Designing a minibinder against Syd

The target is the protein Syd from Tolumonas. Its site centers on one helix, with a shorter helical stretch on one side and strands and loops on the other.

Target sequence: MADQVICALSDVFARWFAYQQQRGIQVCCPEDELRPSPCRYDAQHPERWKPWSRPEMSDLQNIASALECVFHPAIHAYYGHGYAGQITASFKGLAVTLVQPWNEEDFERLQQNLVAHVLMLRRLKLPITLFLATVSDESRVISLDNETGEVVLEQLGKKKRWVLADSLPAFLQRLSPLAQTAVTPAVPVNLPA

The starting binder has three helices and 63 residues: MRKYIKRIMKFWFENPEDFLEEGKELAESGRKEALKFLIEAFEDFPERNEELLEKLKKILEER

Modelled complex:
């Protein structure tokens, strides 16, 4: 399972970035412009980034232990594989934005957010899901079902779910890249700091 | 905080009394690490209720 997720996610990273390049789109990160990340690759153009894969996978075992919960193996690979900025793709016509950490600090924040998410699901007596991606509808999220490993579209705080794929690798393999929207830096890149 | 994670957290943090009760239950059951993660997530949320944050921190300190 973990190897399949890593392979599929690496492929999404590569296909998405190549898609931008083929369309003449320069991939830039506006919201995290000054934060360090291994995603940055060009000292002359620090706003530019590309998805970055860790040499060795990390995991979420610390928060799973803190929650006294066994996480589905797919989530460890999904969040432990690497870093990225905003990655937008289409799943069978549905536009999705993948949640991914930007750097190690952001990976730590993601862990805190996942704990809060799981704790609130438990309080509402809802099945445990782990968020993966967002859609344009702010009340909905794409998540991994922790018990079954299915990828579902769900409404936050509700038990109704729609199965999108039987597994996380299957979901990722069906993603088609979308063009990154144009981003304007807050300060022109040709001005000194 | 990434804006997409922020919208998920905003949904959960709009009902702050649930977090206070959760914090108390975590402390009572001895799950300090989960409580620390919850406090850190809430502390990182820009629109957080500061009074609630301080109550959660006191609960952690008392345990």
């Amino acid at each position: 399972m973990a190897d399949q997720v890593i392979c599929a996610l690496s492929d999404v990273f590569a296909r998405w970035f190549a898609y931008q390049q083929q369309r003449g789109i320069q991939v830039c990160c506006p919201e995290d412009e000054l934060r360090p990340s291994p995603c940055r690759y060009d000292a002359q153009h620090p706003e530019r980034w590309k998805p970055w894969s860790r040499p060795e996978m990390s995991d979420l075992q610390n928060i799973a232990s803190a929650l006294e919960c066994v996480f589905h193996p797919a989530i460890h690979a999904y969040y432990g594989h690497g870093y990225a900025g905003q990655i937008t793709a289409s799943f069978k016509g549905l536009a999705v934005t993948l949640v991914q950490p930007w750097n190690e600090e952001d990976f730590e924040r993601l862990q805190q957010n996942l704990v809060a998410h799981v704790l609130m699901l438990r309080r509402l007596k809802l099945p445990i899901t782990l968020f993966l991606a967002t859609v344009s509808d702010e009340s909905r999220v794409i998540s991994l079902d922790n018990e079954t490993g299915e990828v579902v579209l769900e409404q936050l705080g509700k038990k109704k779910r729609w199965v999108l794929a039987d597994s996380l690798p299957a979901f990722l393999q069906r993603l088609s890249p979308l063009a990154q929207t144009a981003v304007t830096p807050a300060v022109p890149v040709n001005l000194p700091a | 905080m990434r804006k997409y994670i922020k919208r998920i957290m905003k949904f959960w943090f709009e009902n702050p009394e649930d977090f206070l009760e959760e914090g108390k239950e975590l402390a009572e059951s001895g799950r300090k690490e989960a409580l620390k993660f919850l406090i850190e997530a809430f502390e990182d949320f820009p629109e957080r209720n500061e009074e609630l944050l301080e109550k959660l921190k006191k609960i952690l300190e008392e345990r």

The target's central helix spans roughly R109 to L124. Each variant adds mutations to the best binder so far, called the parent sequence, and is compared with it. All structures and binding effects here are computed, and only experiments could confirm them.

Q: Binder A34, on helix 3, rests against the target's A66. What does A34→F do?

A: Predicted binding is far weaker, and the model cannot place the binder with confidence. That leaves no contacts to interpret, but the ring may be too big for this spot.

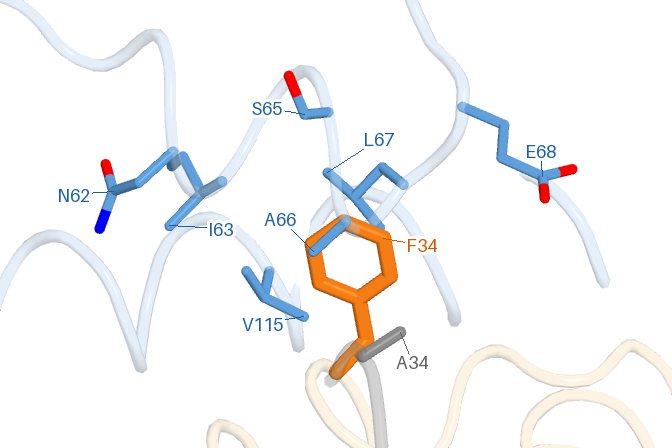
A34→F overlaid on the parent's pose near target A66, L67 and V115, with the old side chain gray, the new one orange and target residues blue. Dashes in these pictures mark polar contacts in a single prediction; the discussion ignores those that don't recur across predictions.

Q: Also on helix 3, E40 touches and hydrogen-bonds to target Q112. How does E40→Y fare?

A: Computed binding hardly moves, so the parent sequence stays. Tyrosine still lies against Q112 without the hydrogen bond, suggesting that bond is replaceable.

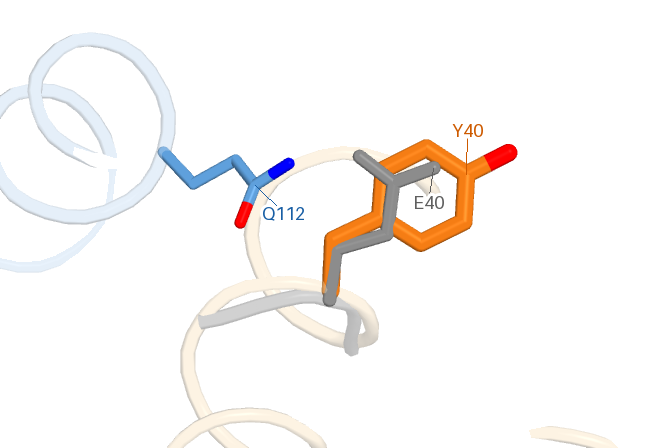
E40→Y beside target Q112.

Q: F19, on helix 2, contacts target M120, and A34 contacts target A66. What about F19→Y with A34→L?

A: The modelled interaction gets weaker. Y19 adds contact with target A116 and L34 with target L67, but binder L26 loses target L119. Extra bulk may disturb the fit, though either mutation could be responsible.

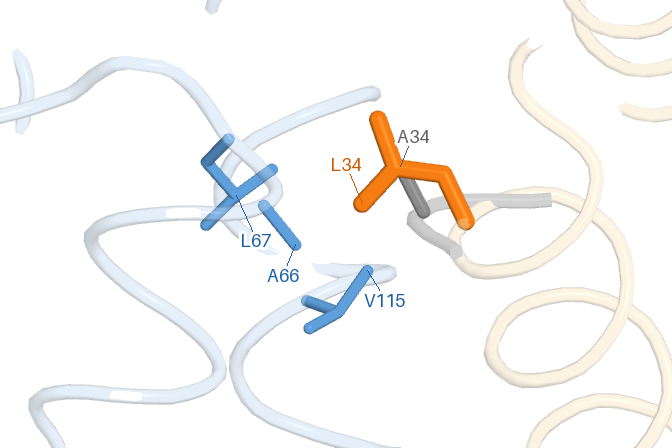
A34→L with target A66, L67 and V115.

Q: E40 bonds to target Q112, and nearby binder D44 forms a salt bridge with target R109. What happens with E40→Q and D44→N?

A: Predicted binding is stronger, and both mutations enter the parent sequence. The salt bridge goes, and both new amides hydrogen-bond to Q112. Neutral groups may suit this uncharged partner because they cost less to pull out of water, but their separate contributions are unknown.

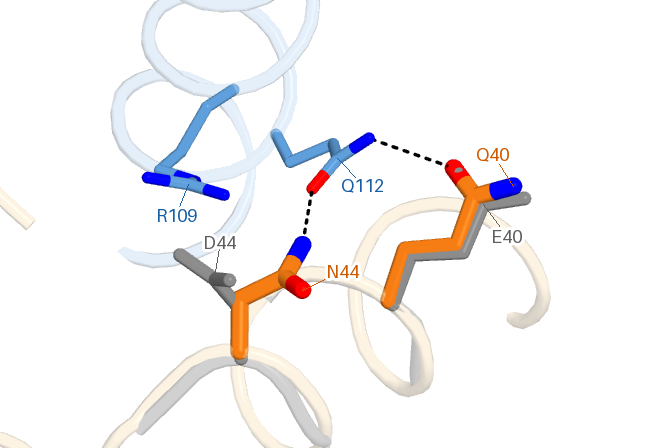
E40→Q and D44→N with target R109 and Q112.

Q: L38, on helix 3, sits against target A116 and L119. What is the effect of L38→F?

A: Computed binding stays level, and leucine is kept. The ring also reaches target M120, while binder E22 loses touch with it, so the changes may cancel.

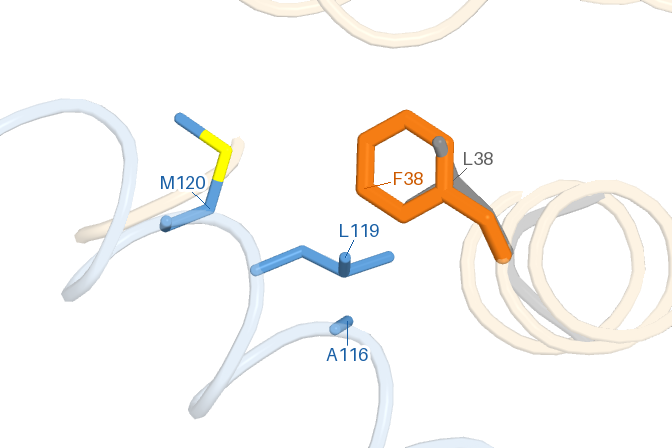
L38→F with target A116, L119 and M120.

Q: K6, on helix 1, has no lasting contact with the target. Does K6→R matter?

A: The modelled interaction is essentially unchanged. Arginine keeps the charge and finds no steady partner either.

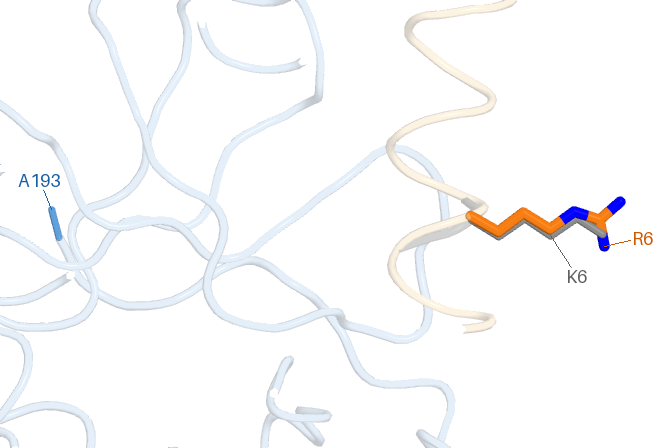
K6→R with target A193.

Q: L26, on helix 2, leans on target L119. What follows from L26→A?

A: Computed binding goes down sharply. Alanine falls short of the target, and binder E22 loses its contact with target M120 and its salt bridge to target R123. Leucine probably both covers the hydrophobic L119 and holds helix 2 in position.

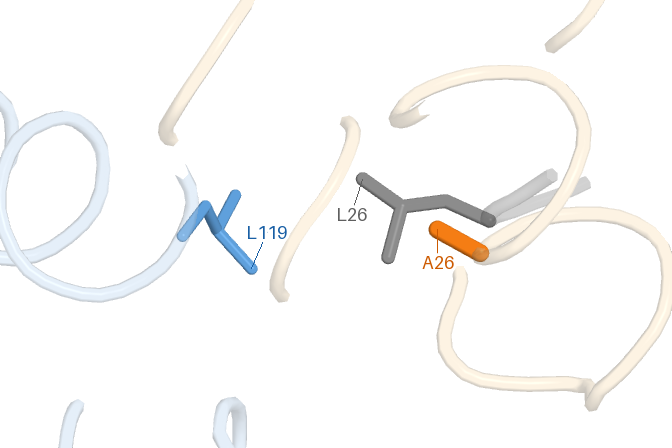
L26→A beside target L119.

Q: R7, on helix 1, touches target E138 and hydrogen-bonds to the backbone of target V135, D137 and R140. How does R7→Q compare?

A: The modelled interaction gets stronger, making this the parent sequence. Q7 lies against target T134 and E138 without those bonds, while binder Y4 shifts to touch target L110 and hydrogen-bond to target N113. The shorter side chain may let helix 1 settle closer to the central helix.

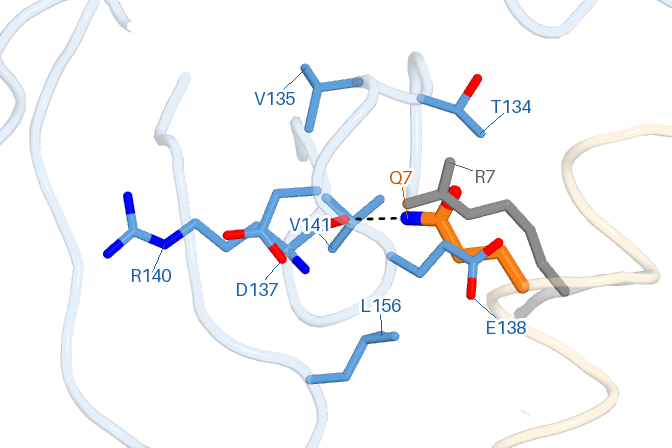
R7→Q among target T134, V135, D137, E138 and R140.

Q: F19 still rests on target M120. What does F19→A bring?

A: Computed binding goes up, and the mutation is carried forward. A19 has no steady target contact, but the whole binder shifts, bringing its I5 to target N113 and its I8 to target H117. Removing the ring may allow a better overall fit.

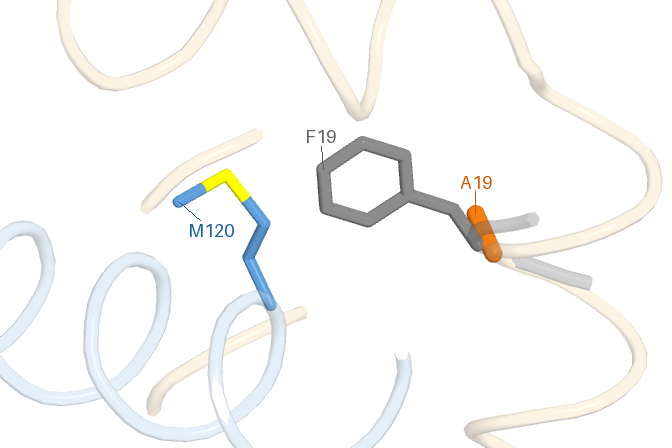
F19→A beside target M120.

Q: F11, on helix 1, covers target M120 and L124, while L38 meets target A116 and L119. What if F11→A and L38→F come together?

A: Predicted binding is weaker. A11 only grazes M120, and F38 keeps just L119. Since L38→F alone is neutral in an earlier parent, the lost hydrophobic cover at position 11 is the likelier cause.

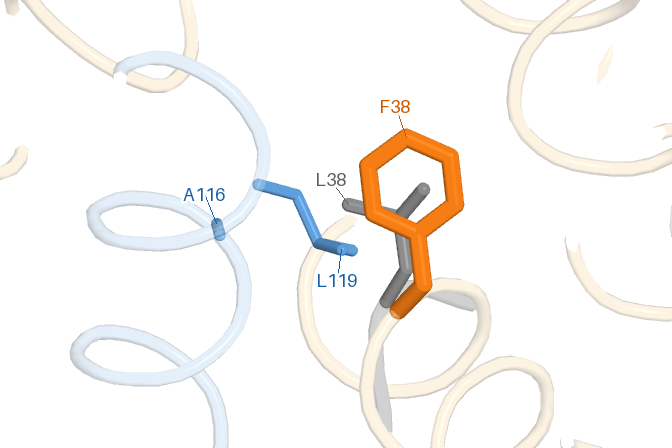
L38→F with target A116 and L119.

Q: F37, on helix 3, nestles among target I63, A66, Q112 and V115. What comes of F37→Y?

A: Predicted binding is about the same, so phenylalanine stays. Tyrosine keeps those contacts and hydrogen-bonds to target N62, which may only repay the water its hydroxyl gives up.

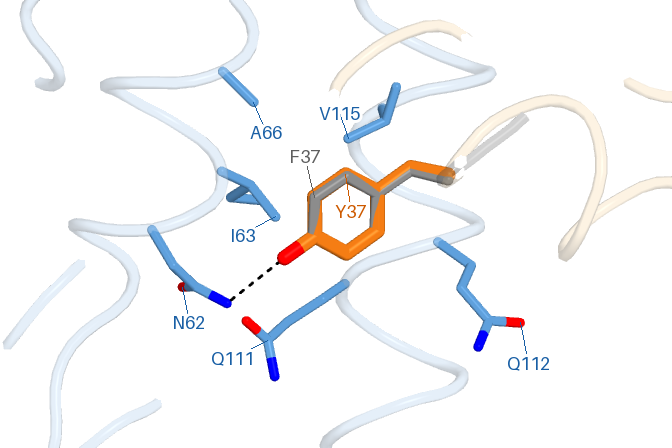
F37→Y among target N62, I63, A66, Q112 and V115.

Q: K3, on helix 1, touches target E138, and A34 now just brushes target A66, L67, V115 and L119. What about K3→L plus A34→K?

A: The modelled interaction gets much weaker. L3 makes a backbone hydrogen bond to target N113. K34 forms a salt bridge with target E68 but sits near the positive target R122, and binder L26 again loses target L119. Crowding at 34 would fit all the substitutions tried there, though K3→L may contribute.

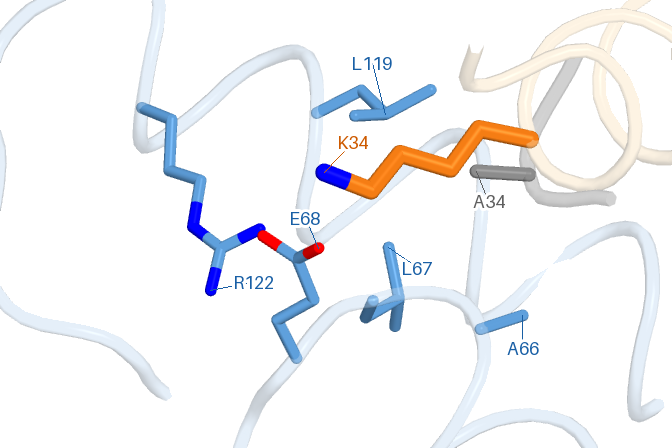
A34→K with target A66, L67, E68, L119 and R122.

Q: On helix 3, E33 contacts target A66 and A41 contacts target Q112. How do E33→Q and A41→R fare?

A: Computed binding holds steady, and neither is adopted. Q33 stays on A66, while R41 reaches target R109 and hydrogen-bonds to target N113 and the backbone of target A193. Binder F37 loses its contact with Q112 and binder Q40 its bond to it, perhaps offsetting the gains.

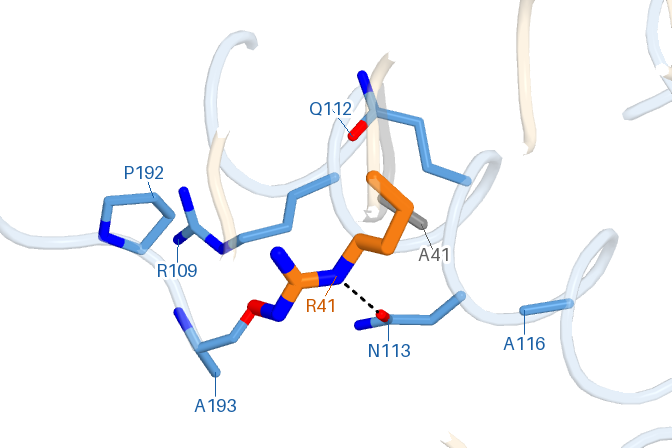
A41→R with target R109, Q112, N113 and A193.

Q: E22, on helix 2, forms a salt bridge with target R123. What does E22→M do?

A: There is little change in predicted binding, and E22 remains. Methionine lies along target L119 and R123, while binder E25 also loses its bridge to R123. Hydrophobic contact may make up for the charge pairing.

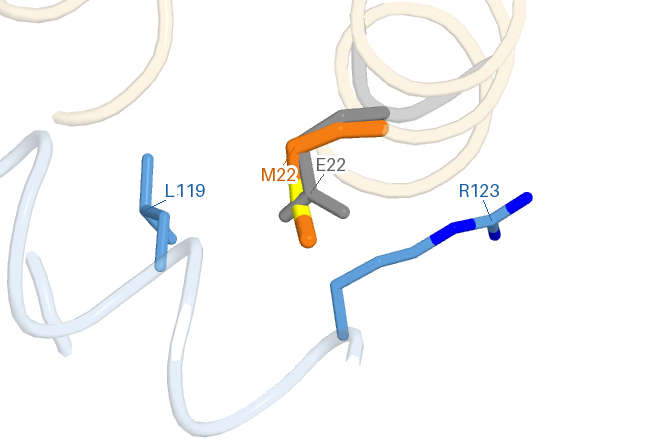
E22→M with target L119 and R123.

Q: M1, at the binder's N-terminus, has no stable target contact. What happens with M1→S?

A: The modelled interaction is comparable to the parent's. Serine stays clear of the target too, and small shifts nearby appear to matter little.

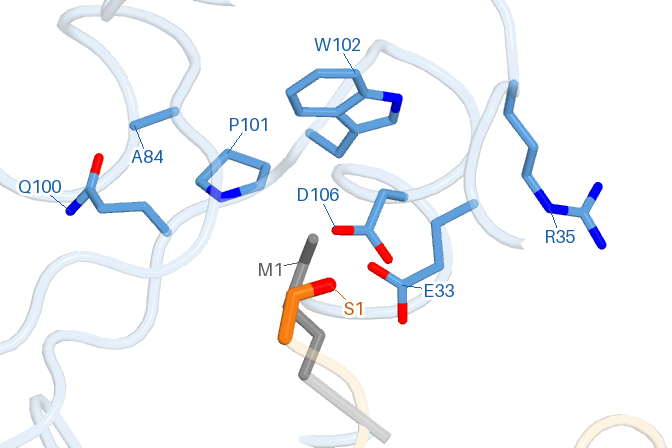
M1→S with target residues including R35, W102 and D106.

Q: With binder E22 still bridging to target R123, how does E22→T compare?

A: Computed binding is about level, so the parent sequence stands. Threonine touches only target L119. Together with the methionine result, this suggests that this salt bridge is dispensable.

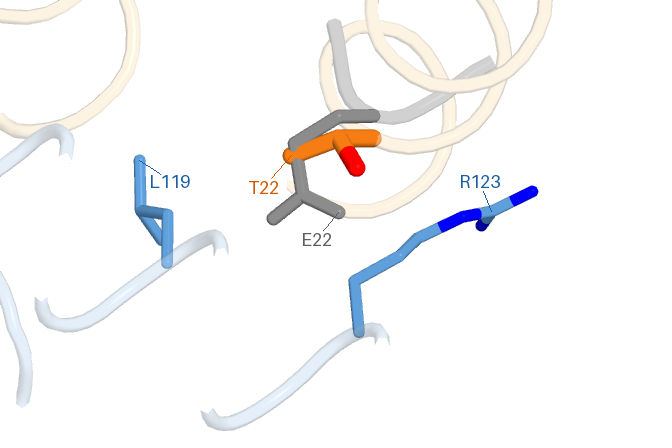
E22→T with target L119 and R123.

The best design overall carries R7→Q, F19→A, E40→Q and D44→N. Its predicted binding is far stronger than the starting binder's, and its interface is modelled with confidence.

Final sequence: MRKYIKQIMKFWFENPEDALEEGKELAESGRKEALKFLIQAFENFPERNEELLEKLKKILEER

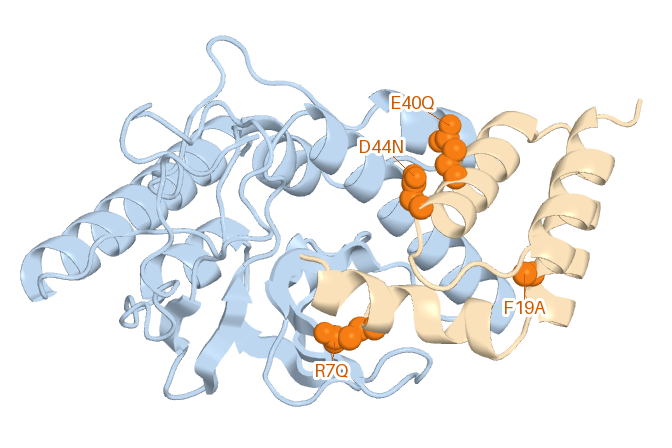
The final complex, with the target pale blue, the binder pale orange and side chains that differ from the start as orange spheres.

The predictions favor hydrophobic cover along the target's central helix. Binder L26 on target L119 has the clearest support, and binder F11 on target M120 and L124 probably matters too. Binder position 37 accepts phenylalanine or tyrosine near target I63 and V115, and 38 accepts leucine or phenylalanine. Binder Y4, I5, I8 and W12 also line the interface, but none is tested by mutation.

At the polar edges, the predictions favor neutral amides: glutamine at binder position 7 by the target's E138 loop, and Q40 with N44 facing target Q112. Charge is optional at binder position 22. Small side chains do best at binder positions 19 and 34, so the main changes to avoid are adding bulk or charge at 34 and trimming 26, or probably 11, to alanine.